# Substitutions in a nanobody directed at Clostridium FliT

A helical lysine stands out at this site on the Clostridium flagellar protein FliT. In the starting nanobody (VHH) complex, it pairs with a binder glutamate while a binder phenylalanine lies against it. All structures and binding effects described here come from computation, not measurement.

Target sequence: MNNEMERYKELSKSMLDALEKEDYDEFDSLLYKRQEIIDSFTENNDSDYFEVLYDKYDIKSIDMKMKRLLRKYIENTKTEIKEYKLKMQSNESYISVKKENINIFSKRV

Starting binder sequence: EVQLVESGGGLVQPGGSLRLSCAASGFLFFLYAMSWVRQAPGKGLEWVATISNFDAITDYVDSVKGRFTISRDNAKKSLYLQMNSLRAEDTAVYYCAAVQEFLPLLGGGFDYRGQGTLVTVSS

Modelled complex:
């Protein structure tokens, strides 16, 4: 068994806990740590193995809980979220092209 | 190395159809929400559609609802956009974009975008 996937699962559970407590700084900190594990599997060409382990450890159920909770928060605070969404659209769009002239991932070859 | 390569663009008459494809490599495709965005001549980028892998959500900009269908094939690491009933205002360069299902809540984040494929809808 891969110790990194055990840590990935623990990070995912901690992220859910942070989200439930609305500790967004902690959520982001844990997300970055979880990303390091993803990057490690990608760098070592172990992406298919990661997907098998992701299924075996049932990480999806944790991630789905987090997605449902995020949706609930957005729905419950629509007035305050309206201002937050405007900020994200003007500065940090999810589909923003601020990194677009960066075909950076083809340059990393 | 991350690559997103769009294809399937071209010239089509109003009312016609096109199917765009995006081949992805170099990242854990199944962990990403996938989107199509477009840029009409002289305009900024407009979000078109997104498909999430976790909660089975597809979403579309109002102007394409009922005409465009986004889909993905995780085994082939591919994203598709079926475009029907095309109109002149759909003319744009269409880009494939990948955004992780979870982004930092306090700003920042990561995404990837391809080079685009041109769709021209003209008589």
């Amino acid at each position: 068994m891969n110790n990194e996937m055990e840590r990935y699962k623990e990070l995912s559970k901690s992220m859910l806990d942070a989200l439930e407590k609305e500790d967004y700084d902690e959520f982001d900190s844990l997300l970055y740590k979880r990303q390091e594990i993803i990057d490690s599997f990608t760098e070592n060409n172990d992406s298919d193995y990661f997907e098998v382990l992701y299924d075996k450890y049932d990480i999806k159920s944790i991630d789905m809980k987090m997605k449902r909770l995020l949706r609930k928060y957005i729905e419950n605070t629509k007035t305050e979220i309206k201002e937050y969404k405007l900020k994200m659209q003007s500065n940090e769009s999810y589909i923003s092209v601020k990194k677009e002239n960066i075909n950076i991932f083809s340059k990393r070859v | 190395e991350v690559q997103l390569v769009e294809s399937g663009g071209g010239l089509v008459q109003p009312g016609g159809s096109l199917r765009l494809s995006c081949a992805a490599s170099g990242f854990l495709f199944f962990l990403y929400a996938m989107s199509w965005v477009r840029q009409a001549p002289g305009k900024g980028l407009e979000w078109v559609a997104t498909i999430s892998n976790f909660d089975a959500i597809t979403d579309y900009v109002d102007s394409v609802k009922g005409r465009f269908t986004i889909s993905r094939d995780n085994a082939k690491k591919s994203l598709y956009l079926q475009m029907n009933s095309l109109r002149a205002e759909d003319t744009a360069v269409y880009y494939c974009a990948a955004v992780q299902e979870f982004l930092p809540l306090l700003g920042g984040g990561f995404d990837y975008r391809g080079q685009g494929t041109l769709v021209t809808v003209s008589s």

Residues are numbered sequentially along each chain, not by an antibody scheme. The lysine is target K67, and its partners are E101 and F102 in the binder's CDR3 loop. CDR1 covers target I38, F50 and Y54, while CDR2 reaches target Y54 and R71. Each mutant is made from and compared with the current lead, initially the starting binder.

## L103R

The predicted effect of L103R in CDR3 is neutral. The leucine rests on target Y94, whereas the arginine only grazes target L31. The binder shifts and loses hydrogen bonds to target Q35 and K67, but its F102 gains packing against target F27 and L31, which may compensate. The starting binder remains the lead.

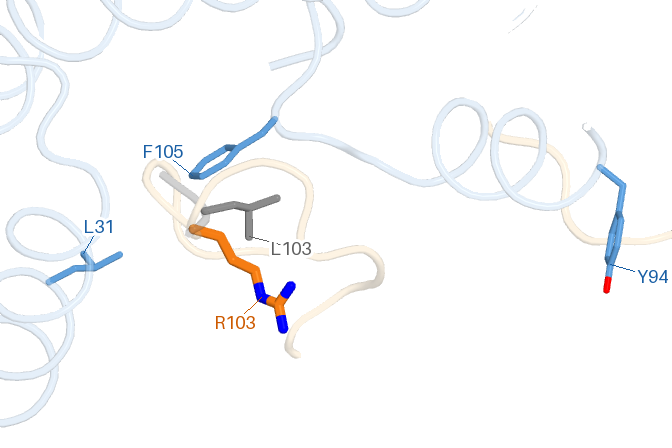
Binder L103R with target L31, Y94 and F105, showing the old side chain in gray, the new one in orange and target residues in blue. Here and below, any dashes link polar atoms that lie close in one sampled model; a bond that most other predictions lack is treated as absent in the text.

## P104K

P104K in CDR3 leaves the modelled stability of the complex about unchanged. Proline's packing against target L31 and Y32 gives way to a glancing contact with target I104. The shifted pose costs CDR3 its hydrogen bonds to target Q35 and K67, possibly offset by new links from binder N53 and D55 to that lysine. The substitution is not kept.

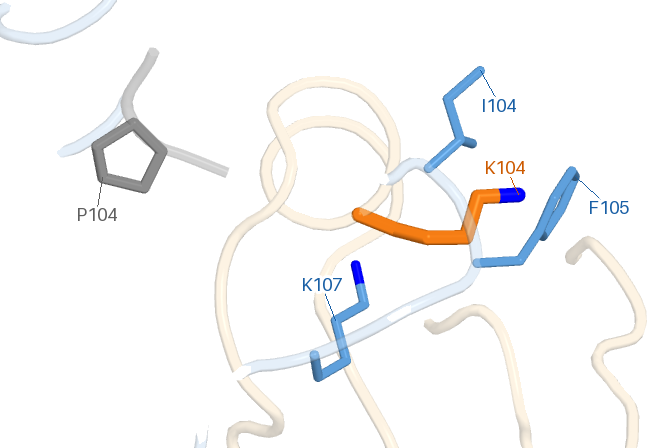
Binder P104K with target I104, F105 and K107, the old binder overlaid on the new pose.

## F102N

Compared with the current lead, F102N produces far looser predicted binding. This CDR3 phenylalanine lies against target D63, M66, K67 and L70, and the mutant cannot be placed reliably. A small polar amide probably cannot replace the ring's broad nonpolar surface, so F102 stays.

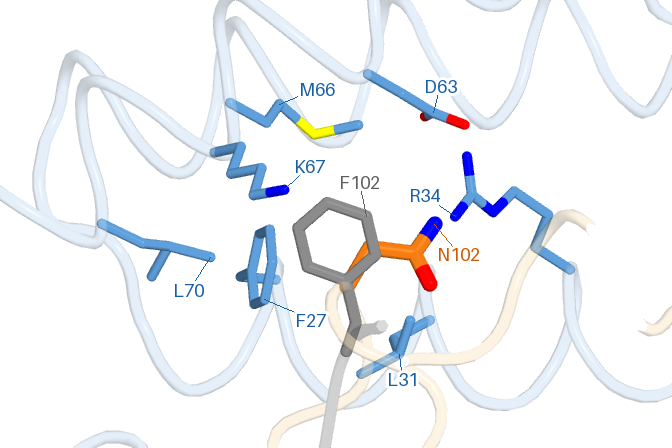
Binder F102N with target F27, L31, R34, D63, M66, K67 and L70.

## Q100L

For predicted binding to FliT, Q100L in CDR3 is detrimental. The glutamine forms a hydrogen bond with target Q35, which a leucine side chain cannot do. That loss is a plausible cause, although the mutant's pose is too uncertain to confirm it. Q100 is retained.

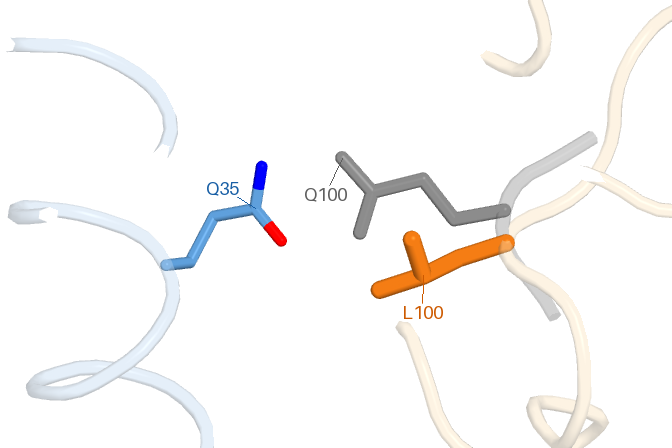
Binder Q100L with target Q35.

## F30T

Relative to the current lead, F30T is predicted to disfavor complex formation. This CDR1 ring sits against target F50, E51 and Y54. No dependable pose emerges for the mutant, but threonine is probably too short to cover this largely aromatic patch. The lead is unchanged.

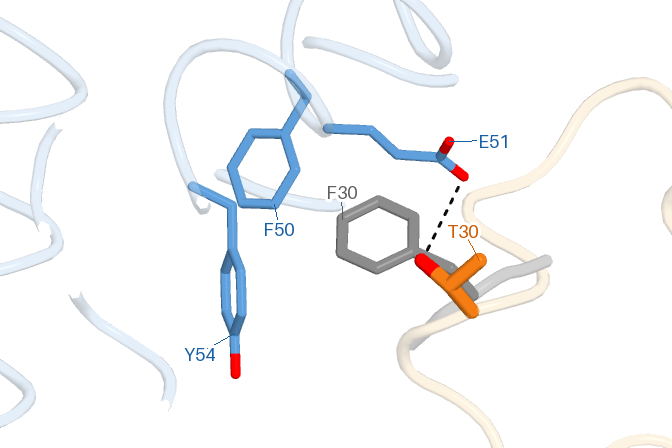
Binder F30T with target F50, E51 and Y54.

## F54M

F54M in CDR2 is a predicted setback. Binder F54 rests against target Y54, while the placement of the methionine mutant is uncertain. Methionine is also hydrophobic, so the result suggests that a flat, rigid ring suits this position better than a flexible chain. F54 stays.

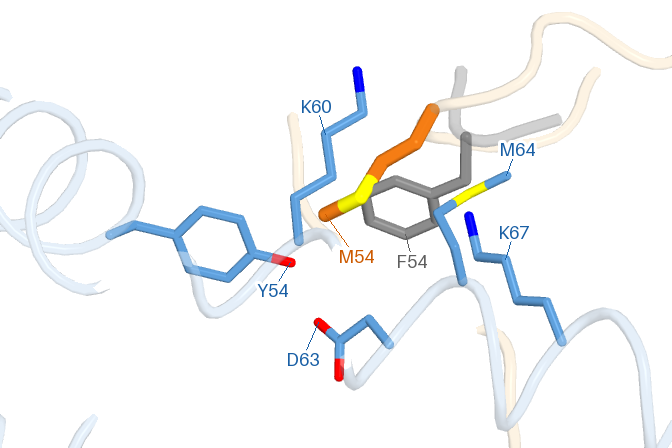
Binder F54M with target Y54, K60, D63, M64 and K67.

## P104R

P104R stabilizes the modelled complex. The binder adopts a different pose, in which proline's packing against target L31 and Y32 is gone and the new CDR3 arginine lies near target R71. Like charges should repel, so the local contacts do not explain the gain. Because lysine here is neutral in effect, neither removing proline nor adding positive charge seems sufficient. The P104R mutant becomes the current lead.

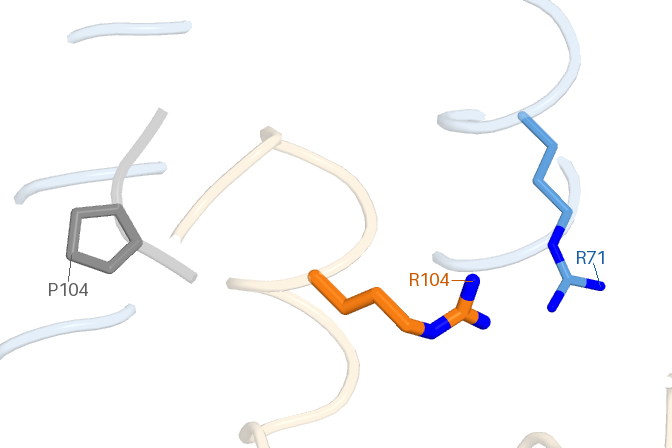
Binder P104R with target R71, the old binder overlaid on the new pose.

## L28P

Compared with the current lead, L28P in CDR1 produces tighter predicted binding. Proline meets the same target residues as leucine, namely I38, S47 and F50, while the pose shifts and binder D55 loses contact with target M64. Proline restricts the backbone and may hold the loop in a suitable shape while preserving nonpolar packing. The current lead is now P104R+L28P.

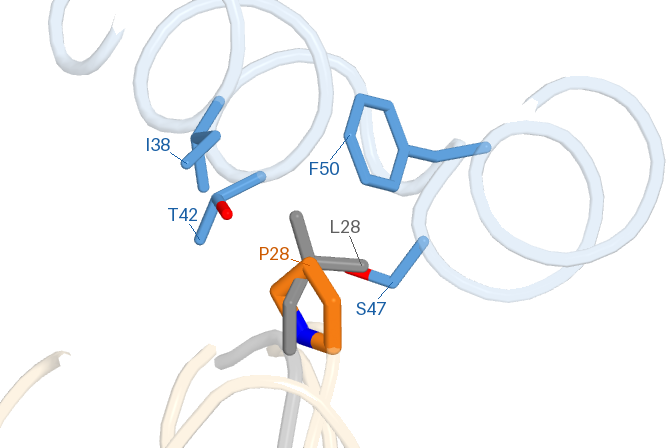
Binder L28P with target I38, T42, S47 and F50.

## F102N revisited

For predicted binding in this background, F102N is strongly detrimental. The ring now contacts target L31 as well as D63, M66, K67 and L70, whereas asparagine merely brushes target L70 and F105. The pose shifts, and binder L106 comes away from target F27. A large penalty in both backgrounds suggests that F102 is a hydrophobic anchor, and it is retained.

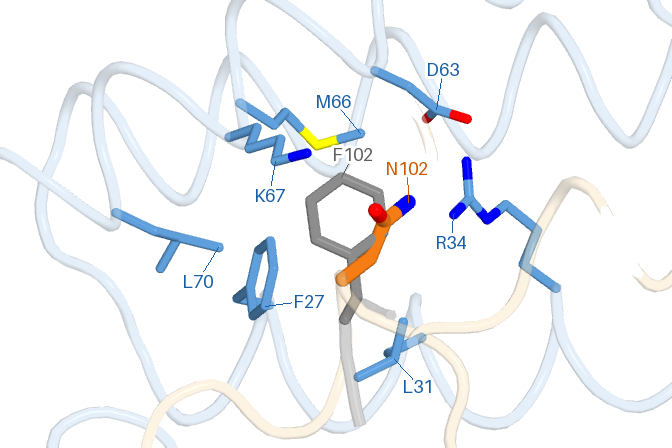
Binder F102N with target F27, L31, R34, D63, M66, K67 and L70.

## N53D

Relative to the current lead, N53D in CDR2 is predicted to favor complex formation. A hydrogen bond to target K67 becomes a salt bridge. Aspartate is nearly the same size as asparagine, so the added negative charge is the likely benefit. It apparently outweighs the packing lost as the pose shifts, between binder L31 and target I38 and between binder F54 and target Y54. The current lead becomes P104R+L28P+N53D.

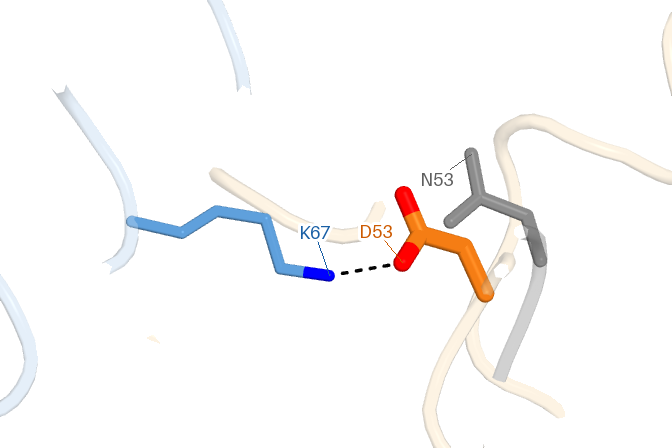
Binder N53D with target K67.

## D55N

D55N in CDR2 amounts to a computed setback. The aspartate forms salt bridges with target K67 and R71, while asparagine makes no lasting contact. The binder shifts, and its E101 also loses the salt bridge to target K67. This mirrors N53D and suggests that the basic patch prefers a carboxylate to a neutral amide. D55 stays.

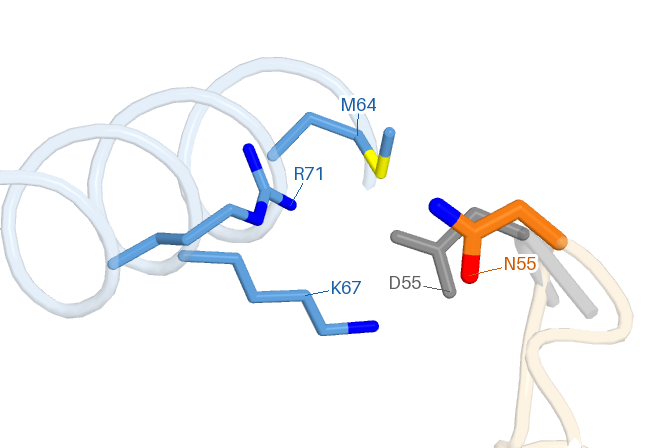
Binder D55N with target M64, K67 and R71.

## P28N

P28N destabilizes the modelled complex. Asparagine keeps the CDR1 contacts with target S47 and F50 but loses I38, which binder L31 picks up. Hydrogen bonds from binder E1 to target N45 and from binder Y32 to target Q35 also disappear. A more flexible, polar residue probably gives up both proline's backbone restraint and some nonpolar packing. P28 is retained.

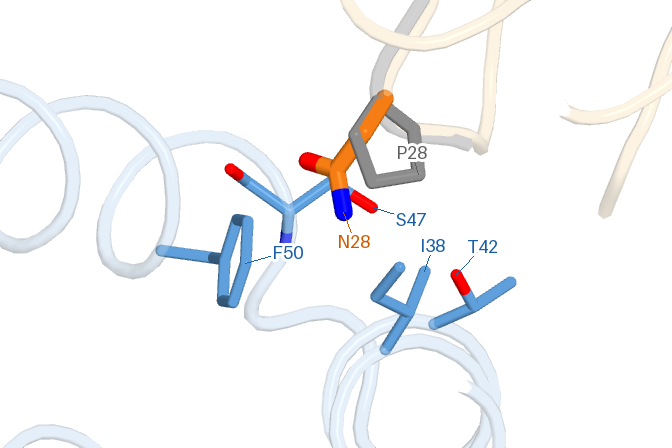
Binder P28N with target I38, T42, S47 and F50.

## G107T

Compared with the current lead, G107T in CDR3 produces roughly equivalent predicted binding. Glycine has no consistent target partner, while threonine lies against target R108, and a shift brings binder L106 onto target L31. These added contacts bring no evident gain, and the substitution is not kept.

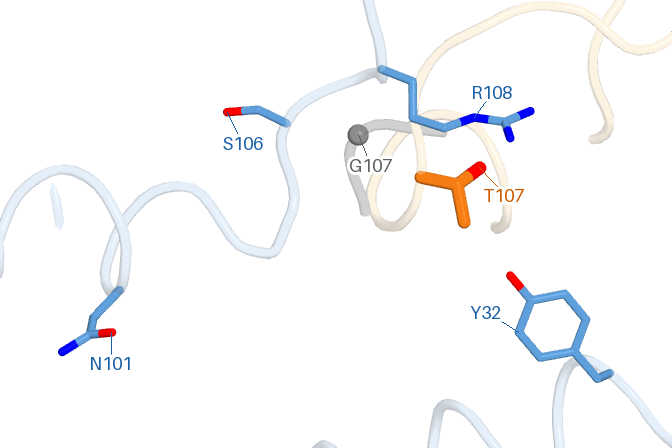
Binder G107T with target Y32, N101, S106 and R108.

## Q100G

For computed binding to FliT, Q100G is detrimental. In the current lead the glutamine fits against target Q35 and I38, and glycine has no side chain to do so. As CDR3 shifts, L106 gains target L70, but binder F102 loses that contact and binder L103 leaves target Y32 and Q35. Together with Q100L, this suggests that both the length and the polar tip of glutamine matter. The lead is unchanged.

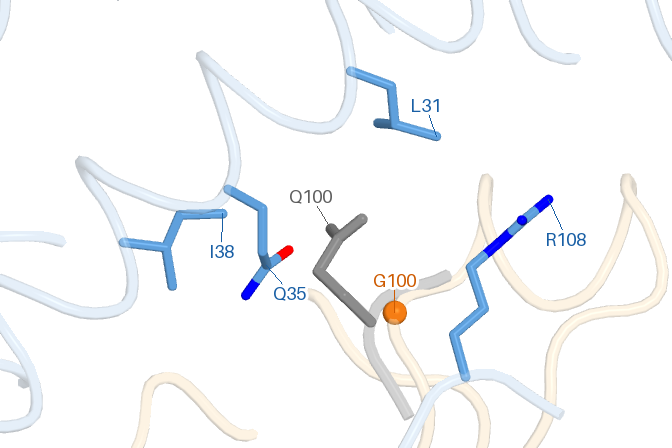
Binder Q100G with target L31, Q35, I38 and R108.

## Y112F

Relative to the current lead, Y112F is expected to leave complex formation essentially unaffected. This CDR3 tyrosine only skims target T42, and phenylalanine has no persistent contact. The hydroxyl appears dispensable, and the accompanying loss of packing between binder L103 and target Y32 carries no clear cost. The lead keeps Y112.

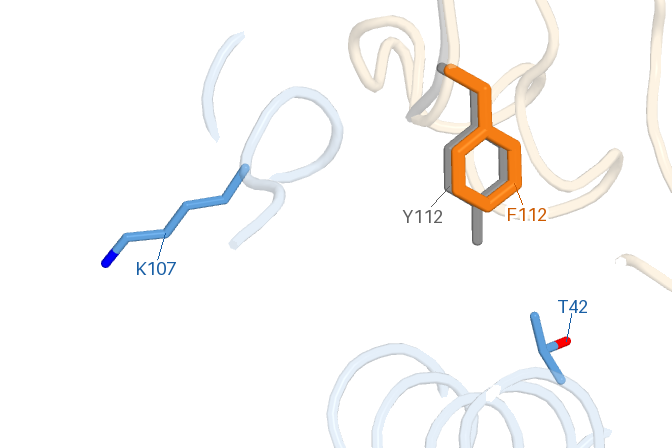
Binder Y112F with target T42 and K107.

## F54W

F54W in CDR2 is predicted to be a neutral change. Phenylalanine now lies against target K60 and M64, and tryptophan keeps both while adding K67. Alongside F54M in the earlier background, this fits a preference for an aromatic ring, with no reward for a larger one. The substitution is not carried forward.

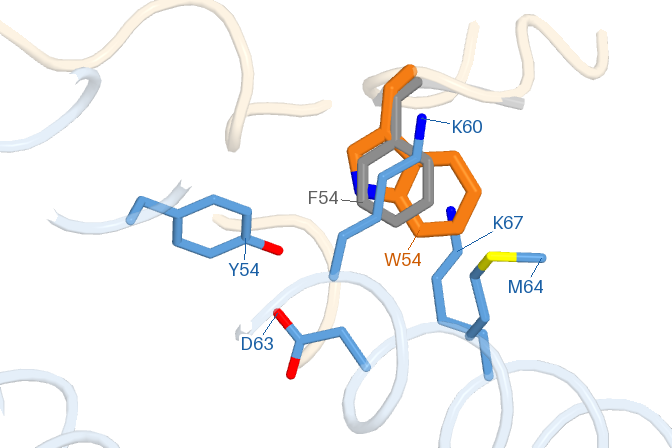
Binder F54W with target Y54, K60, D63, M64 and K67.

## F27Y

F27Y in the binder's CDR1 leaves the modelled complex about as stable as before. Either ring makes only marginal contact with target T42 and S47, so the added hydroxyl probably has little to engage. The pose shifts and binder L103 loses target Y32, without an evident penalty. The lead is unchanged.

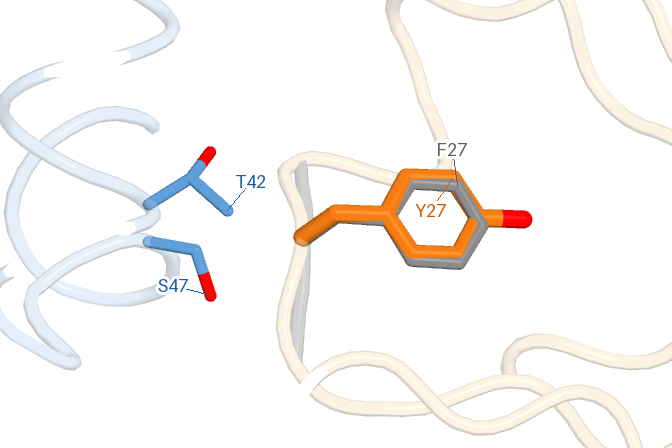
Binder F27Y with target T42 and S47, the old binder overlaid on the new pose.

## L28P+N53D+P104R

The best design of the series carries L28P+N53D+P104R. Its predicted binding is far better than that of the starting binder, and its interface is modelled with confidence.

Final binder sequence: EVQLVESGGGLVQPGGSLRLSCAASGFPFFLYAMSWVRQAPGKGLEWVATISDFDAITDYVDSVKGRFTISRDNAKKSLYLQMNSLRAEDTAVYYCAAVQEFLRLLGGGFDYRGQGTLVTVSS

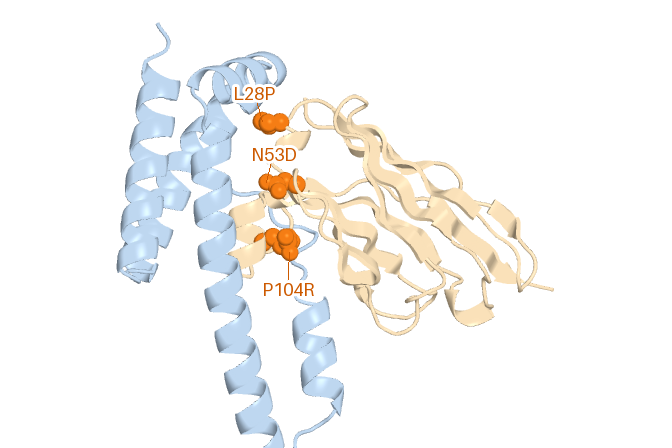
The whole final complex, with FliT in pale blue, the binder in pale orange and the side chains from L28P+N53D+P104R as orange spheres.

The predictions favor a binder that combines acidic side chains with hydrophobic packing around target K67. Binder D53, D55 and E101 pair with this lysine, and D55 also reaches target R71. Beside them, binder F102 covers target L31, M66 and L70 and is the costliest residue to replace among those tested.

Elsewhere in the binder, the models favor proline at 28 against target I38 and F50, phenylalanine at 30 against target F50 and Y54, an aromatic ring at 54, and glutamine at 100 beside target Q35. Arginine is favored at binder position 104, for reasons the contacts leave unclear.

The predictions argue against small polar residues at binder positions 30 and 102, asparagine at 28, 53 or 55, methionine at 54, and leucine or glycine at 100. Extra bulk at 54 or 107 and hydroxyl changes at the peripheral positions 27 and 112 appear tolerated but offer no expected gain.